Designing a minibinder against the strand edge of an ACT domain-containing protein

An exposed β-strand edge offers backbone hydrogen bonds, but water already satisfies them. A binder has to replace that water with a well-aligned strand while accommodating the greasy and charged side chains nearby. That is the problem this ACT domain-containing protein from Phenylobacterium sp. poses to a 92-residue minibinder. All structures and verdicts here come from computed predictions, with no affinities measured.

Target sequence: MTGPAAGAARRCFLIDASTESDALLRVLTPFAVQGVDLLEVTLVRTEGGICVRVETEGLDARRAETLTRRLEGLPVVIRVGLGWRAAAQAAA

Starting binder: SKKKLKEELEKLIEKQAELFVLLKENPEKREEIIKEIKENFYKMIEVIKKLGVEILGINDDEKGITVYTKEGIININLYEKGFYIPASILRR

Predicted structure:
């Protein structure tokens, strides 16, 4: 009984946000509130703001939809991209 | 219809996630699987265009494919074995 296993593909978020000094913290807050397991967070400064990439583990489609709507509702968030990555598997 | 297009896009997304898992699990078939990933990606882009999204540019190279839209980027990354779609496109 395995659909796409939680470890087979991980959900990721690509979040463009404005250049406010607390934008990173405001972007990450919804993940913390919902108790989402984070594997990686990267921040890159862009011409018009920041781009935050968040890789999660164990996040199902329903929770991902909820999180996306909350992120899109933040004033500092310009847009949200949803992504999927194959889970890392050790060769041996 | 719009409903049929969204159902087709969902199927293509599921297939893309499966193909990236296969890419990771079958290094000996890498070139064959990459060909399937890129073919499936272009099918996804055709459906997205039919949903009314304007394509502003495309970069197709050995790292993957990136498609630029006003709603954000749509891409596959062959090294990280994952892909992204703007959330606004998924909600159309």
């Amino acid at each position: 009984m395995t659909g796409p296993a939680a470890g087979a593909a991980r959900r990721c978020f690509l979040i463009d946000a404005s250049t406010e000094s607390d934008a990173l913290l405001r972007v990450l807050t919804p993940f913390a509130v919902q108790g989402v397991d984070l594997l990686e967070v990267t921040l890159v400064r862009t011409e018009g703001g920041i781009c935050v990439r968040v890789e999660t583990e164990g996040l199902d489609a329903r929770r991902a939809e909820t999180l996306t709507r909350r992120l899109e509702g933040l004033p500092v968030v310009i847009r949200v991209g949803l992504g999927w990555r194959a889970a890392a598997q050790a060769a041996a | 219809s719009k409903k049929k297009l969204k159902e087709e896009l969902e199927k293509l997304i599921e297939k893309q996630a499966e193909l990236f898992v296969l890419l990771k699990e079958n290094p000996e078939k890498r070139e064959e699987i990459i060909k399937e990933i890129k073919e499936n990606f272009y099918k996804m882009i055709e459906v997205i265009k039919k949903l009314g999204v304007e394509i502003l540019g495309i970069n197709d190279d050995e790292k993957g494919i990136t498609v630029y839209t006003k709603e954000g980027i749509i891409n596959i990354n062959l090294y990280e074995k994952g892909f992204y779609i703007p959330a606004s496109i998924l909600r159309r």

In the starting model, binder strand 4 and the beginning of helix 3 make backbone hydrogen bonds to target Val80, Leu82, Trp84 and Ala86, with binder helix 1 lying alongside. Each candidate is one mutation of the working design, meaning the best binder so far.

1. Phe83Leu changes a strand 4 residue that pairs with the backbone of target Trp84 and also rests against that residue. With it in place, predicted binding is far weaker than for the working design, so Phe83 stays. The model finds no reliable bound arrangement, which suggests that leucine cannot replace the broad aromatic surface.

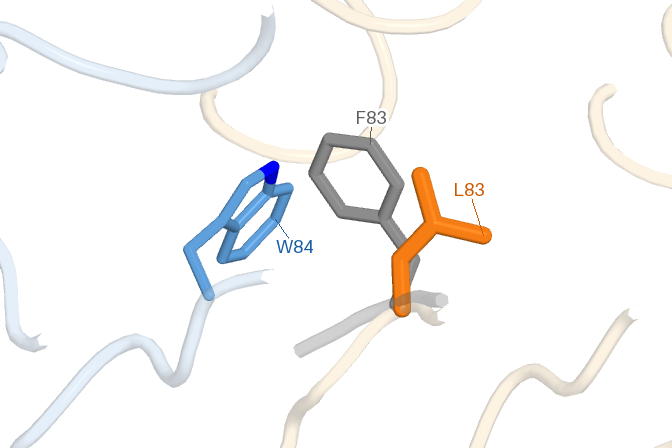
Phe83Leu beside target Trp84, with the old side chain gray, the new one orange and target residues blue. In every panel, a dashed line is a polar contact in that particular model; a bond that most other predictions lack is treated as absent in the text.

2. Tyr84Phe removes the hydroxyl from a strand 4 ring lying against target Cys12, Leu14, Arg53, Leu82 and Gly83. This candidate is predicted to bind much like the working design and is not kept. The ring retains those neighbours and adds target Phe13, so the hydroxyl seems to contribute little here.

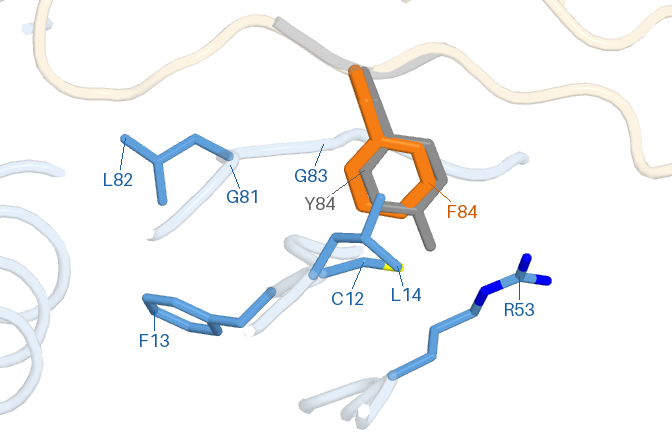
Tyr84Phe among target Cys12, Phe13, Leu14, Arg53 and Leu82.

3. Lys81Arg alters a strand 4 residue whose backbone pairs with target Ala86. In the model, the binder appears to hold just as tightly, and Lys81 stays. Arginine makes the same hydrogen bond, as expected for a main-chain interaction.

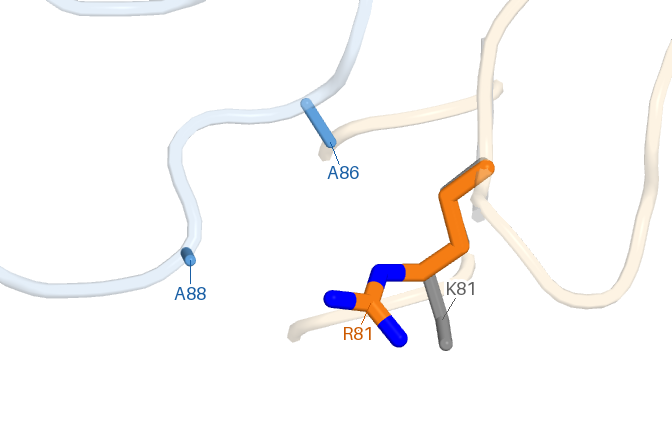
Lys81Arg with target Ala86 and Ala88.

4. Tyr84His puts a smaller, more polar ring where tyrosine meets target Cys12, Leu14, Arg53, Leu82 and Gly83. Computed binding is about the same as for the working design, which is unchanged. Histidine packs only against target Leu14, so a ring reaching that residue may be enough.

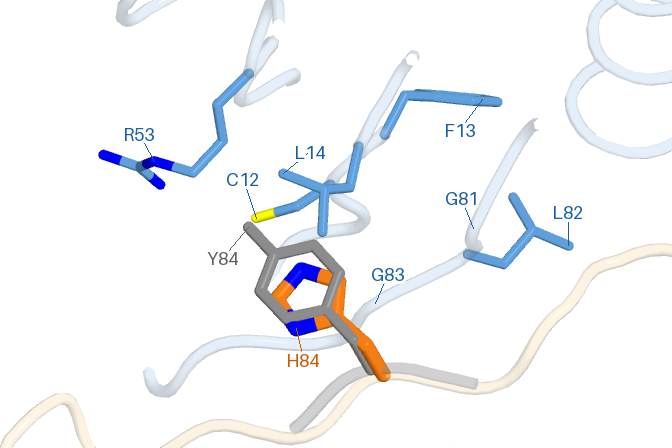
Tyr84His among target Cys12, Leu14, Arg53, Leu82 and Gly83.

5. Val21Asp places an acid on helix 1, where valine contacts target Ala8. The candidate is predicted to bind more loosely and is dropped. Aspartate loses that contact and only grazes target Ala86. Alanine methyl groups probably offer a carboxylate nothing in exchange for its water.

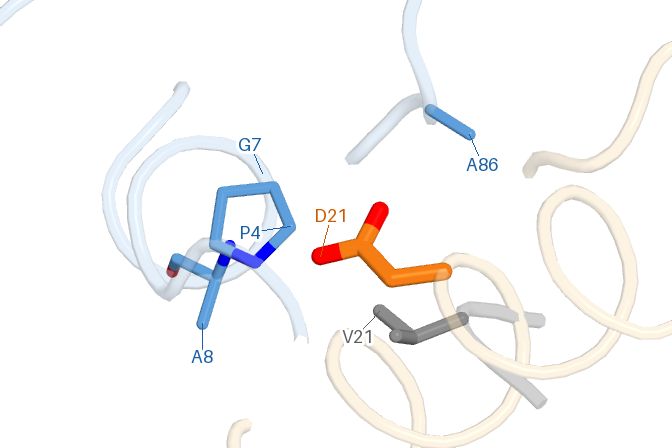
Val21Asp near target Pro4, Gly7, Ala8 and Ala86.

6. Ala87Met lengthens a helix 3 residue that bonds to the backbone of target Val80 and nestles against target Val80 and Leu82. With it, the modelled binder appears to bind far less tightly, so Ala87 stays. No dependable complex emerges, probably because methionine needs more room than this close backbone approach leaves.

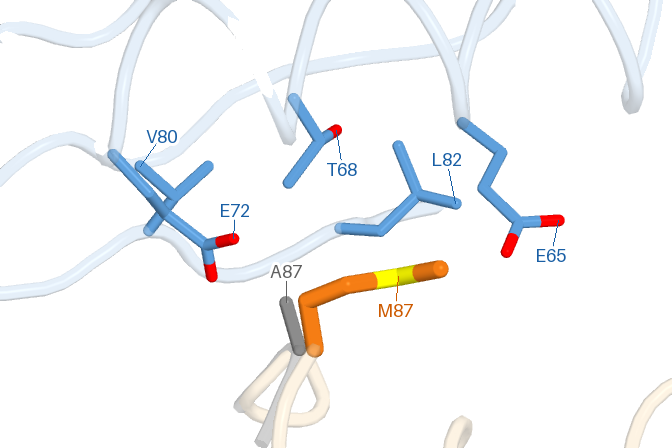
Ala87Met with target Thr68, Glu72, Val80 and Leu82.

7. Val21Phe swaps the valine against target Ala8 for a large aromatic. Predicted binding is weaker than for the working design, and the mutation is discarded. The ring finds no consistent contact with the target. Taken with the aspartate result, this suggests the position needs modest size as well as nonpolar character.

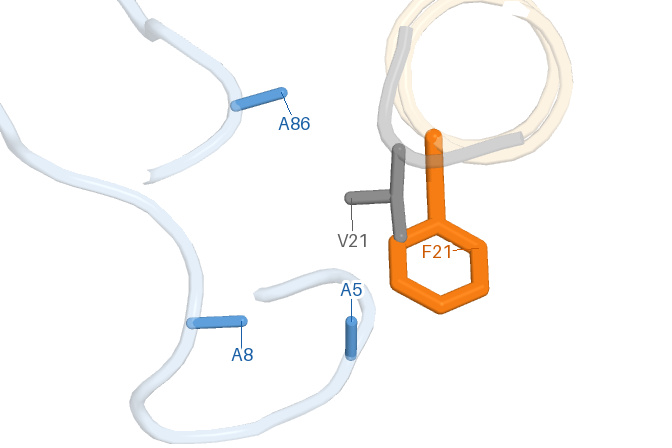
Val21Phe near target Ala5, Ala8 and Ala86.

8. Gly72Glu adds a side chain to a binder loop residue that only brushes target Arg79. This version is predicted to bind more loosely, so Gly72 remains. Glutamate now lies against target Arg79, and binder Ala17 gains contact with target Trp84. These contacts do not explain the loss, though the loop may need glycine's backbone freedom.

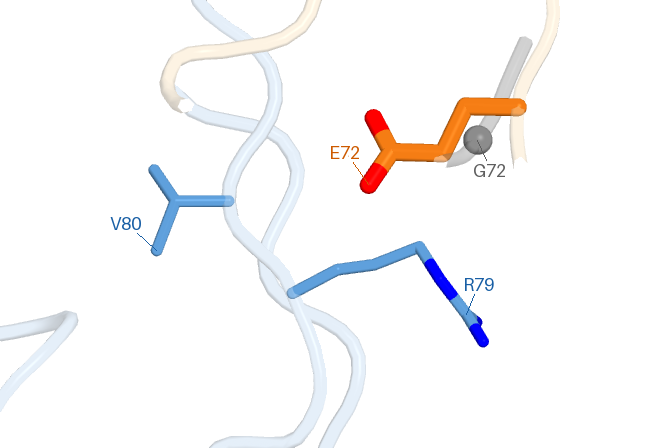
Gly72Glu beside target Arg79 and Val80.

9. Phe20Ile replaces a helix 1 ring that scarcely reaches target Ala86. In the prediction, the binder appears to bind more tightly, and this becomes the working design. Isoleucine settles against target Trp84, Arg85 and Ala86. Its compact, branched shape probably fits beside the target strand better than the larger ring does.

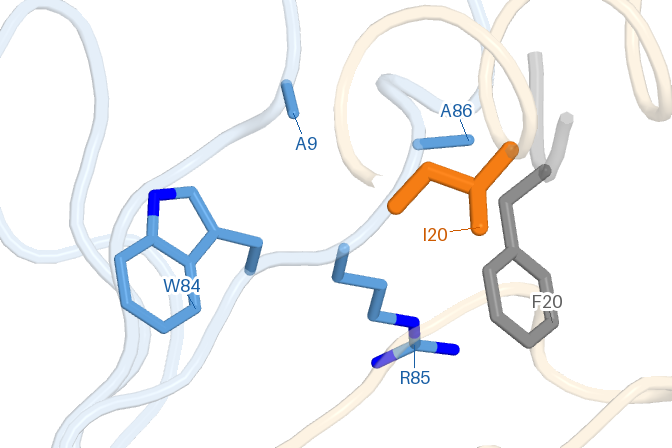
Phe20Ile with target Ala9, Trp84, Arg85 and Ala86.

10. Tyr84Ala removes the ring that now covers target Cys12, Leu14, Leu82 and Gly83. With it in place, computed binding is weaker than for the working design, so Tyr84 stays. Alanine only skims target Leu14, Leu82 and Gly83. Since phenylalanine and histidine are tolerated, the likely requirement is enough bulk to reach this patch.

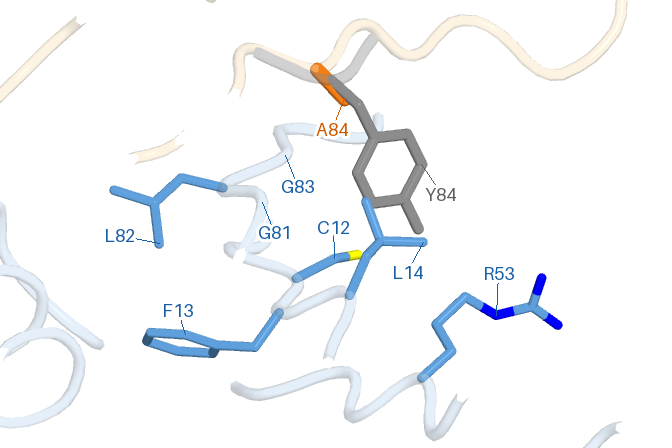
Tyr84Ala among target Cys12, Leu14, Leu82 and Gly83.

11. Ile85Asn puts an amide on strand 4, where isoleucine pairs with the backbone of target Leu82 and leans on target Trp84. The candidate is predicted to bind far more loosely and is dropped. It cannot be placed on the target with confidence. A polar group here may disrupt the hydrophobic packing that holds the strand in position.

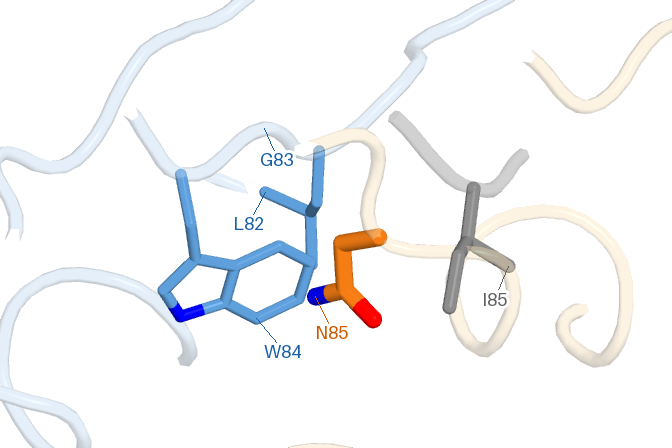
Ile85Asn, laid onto the working design's pose, with target Leu82, Gly83 and Trp84.

12. Ala87Glu introduces a charge where alanine touches target Val80 and bonds to its backbone. The modelled binder appears to bind far less tightly, and Ala87 again stays. As with methionine, no trustworthy complex results. Crowding is the likely shared cause, perhaps compounded here by burying an acid.

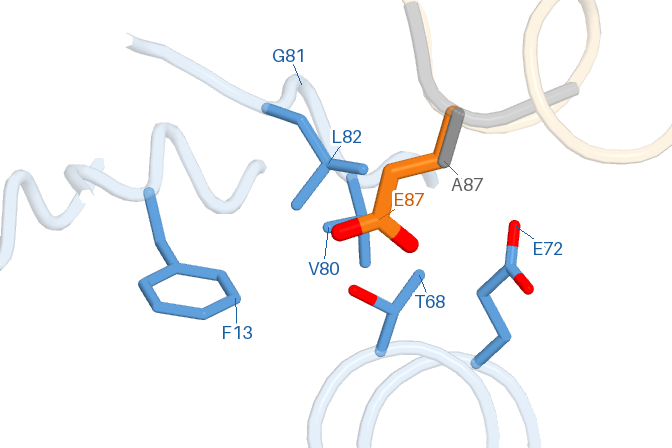
Ala87Glu, laid onto the working design's pose, with target Thr68, Glu72, Val80 and Leu82.

13. Glu71Tyr changes a binder loop residue in marginal contact with target Arg79. Predicted binding is about the same as for the working design, which keeps Glu71. Tyrosine makes equally little contact, although binder Ala87 picks up target Leu82. Position 71 is probably too peripheral for this swap to matter.

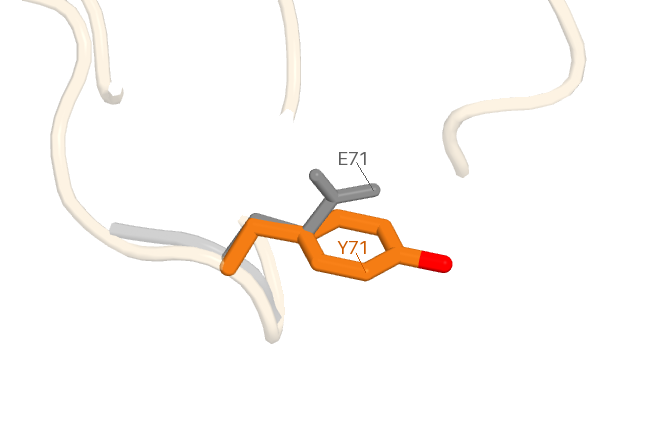
Glu71Tyr, with no target residue close enough to be drawn.

14. Lys81Gly strips the side chain from the residue paired with target Ala86. This candidate is expected to bind just like the working design and is not adopted. The backbone bond survives, while binder Lys24 loses contact with target Ala87. Together with the arginine result, this implies that position 81 works mainly through its backbone.

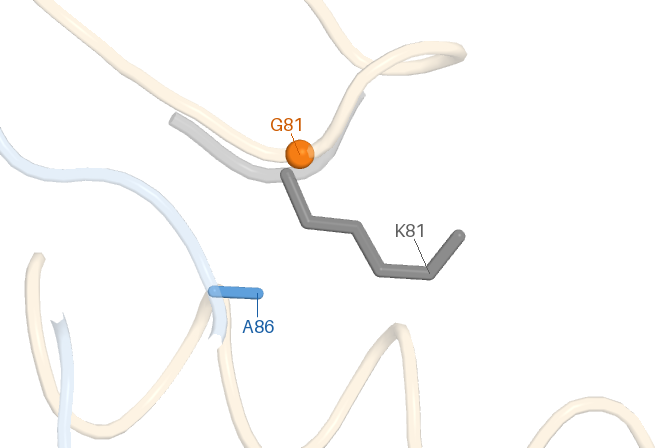
Lys81Gly beside target Ala86.

15. Ala17Ile enlarges a helix 1 residue already touching target Trp84. In the model, the binder appears to bind more tightly, and the mutation is carried forward. Isoleucine meets the same tryptophan and plausibly covers it more fully. Elsewhere, binder Glu80 gains a backbone hydrogen bond to target Arg85, binder Tyr84 contacts target Arg53, and binder Ala87 shifts its packing from target Val80 to Leu82, so a small resettling may contribute.

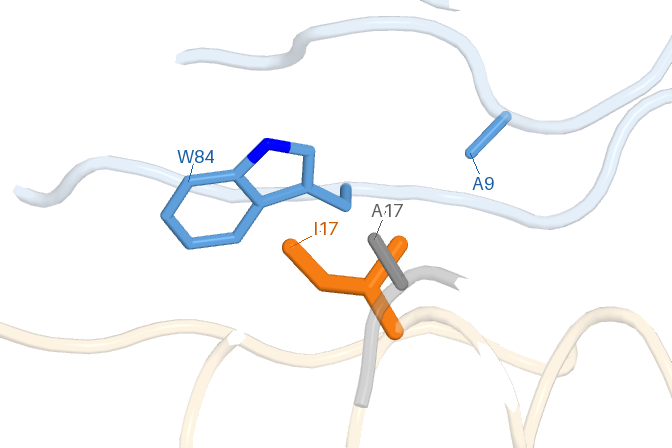
Ala17Ile with target Ala9 and Trp84.

16. Gly82Glu adds an acid to strand 4, where glycine makes only glancing contact with target Trp84 and Arg85. With it in place, predicted binding is stronger, and it joins the working design. Glutamate forms salt bridges with target Arg53 and Arg85 and lies along the latter, while binder Tyr84 trades packing against target Arg53 for a hydrogen bond to it. The arginines probably outweigh repulsion from nearby target Glu55, and replacing glycine may also steady the strand.

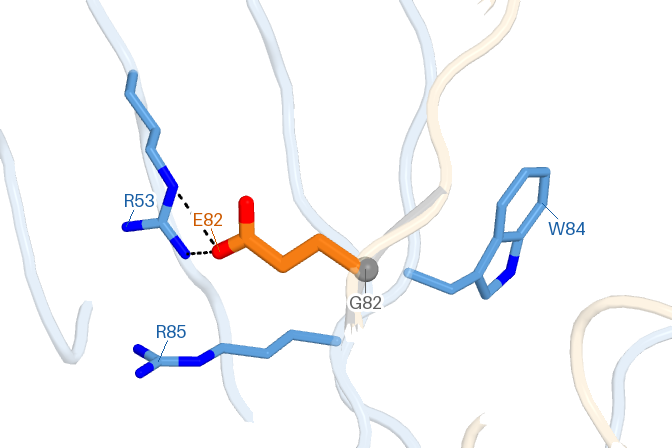
Gly82Glu with target Arg53, Trp84 and Arg85.

17. Glu14Asp shortens a helix 1 acid that hydrogen-bonds to target Thr2. The modelled binder appears to bind just as tightly, so Glu14 stays. Aspartate loses the bond and merely brushes target Met1. A bond to the target's presumably mobile N-terminus seems to be worth little.

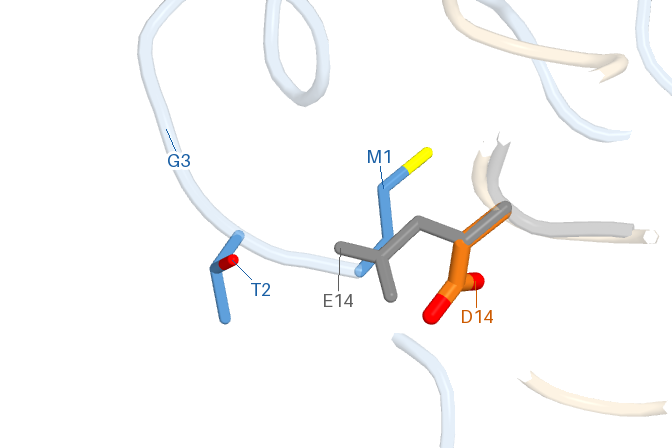
Glu14Asp near target Met1, Thr2 and Gly3.

The best design overall is candidate 16, carrying Ala17Ile+Phe20Ile+Gly82Glu. It is predicted to bind far better than the start, with a confidently modelled interface.

Final binder: SKKKLKEELEKLIEKQIELIVLLKENPEKREEIIKEIKENFYKMIEVIKKLGVEILGINDDEKGITVYTKEGIININLYEKEFYIPASILRR

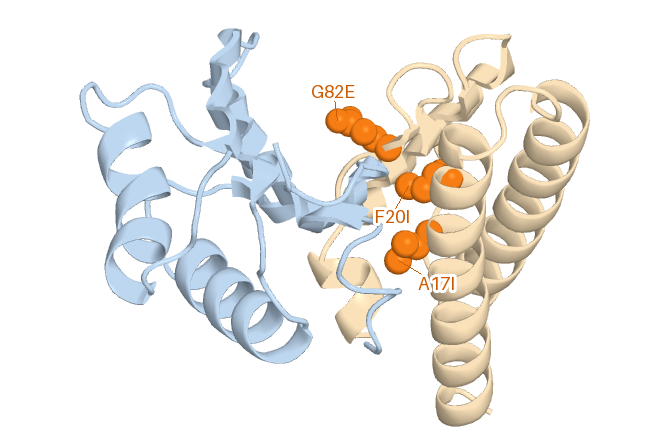
The final complex, with the target pale blue, the binder pale orange and the side chains that differ from the start as orange spheres.

The predictions favor a binder that pairs its backbone with the target edge from Val80 to Ala86 and surrounds target Trp84 with nonpolar side chains. Binder Phe83 and Ile85 do this from the strand, and Ile17 and Ile20 from helix 1. On the strand's other face, they favor an acid at binder position 82 to meet target Arg53 and Arg85, and a ring at binder position 84 to reach target Leu14. Tyrosine, phenylalanine and histidine perform alike there, at least before Glu82 is added.

Size matters at the flanks, where the models prefer alanine at binder position 87, a compact nonpolar residue such as valine at 21, and glycine over glutamate at 72. Binder positions 14, 71 and 81 tolerate the substitutions tried. The changes most worth avoiding, judging by predicted binding, are a long side chain at 87, a polar one at 85 and loss of the aromatic ring at 83.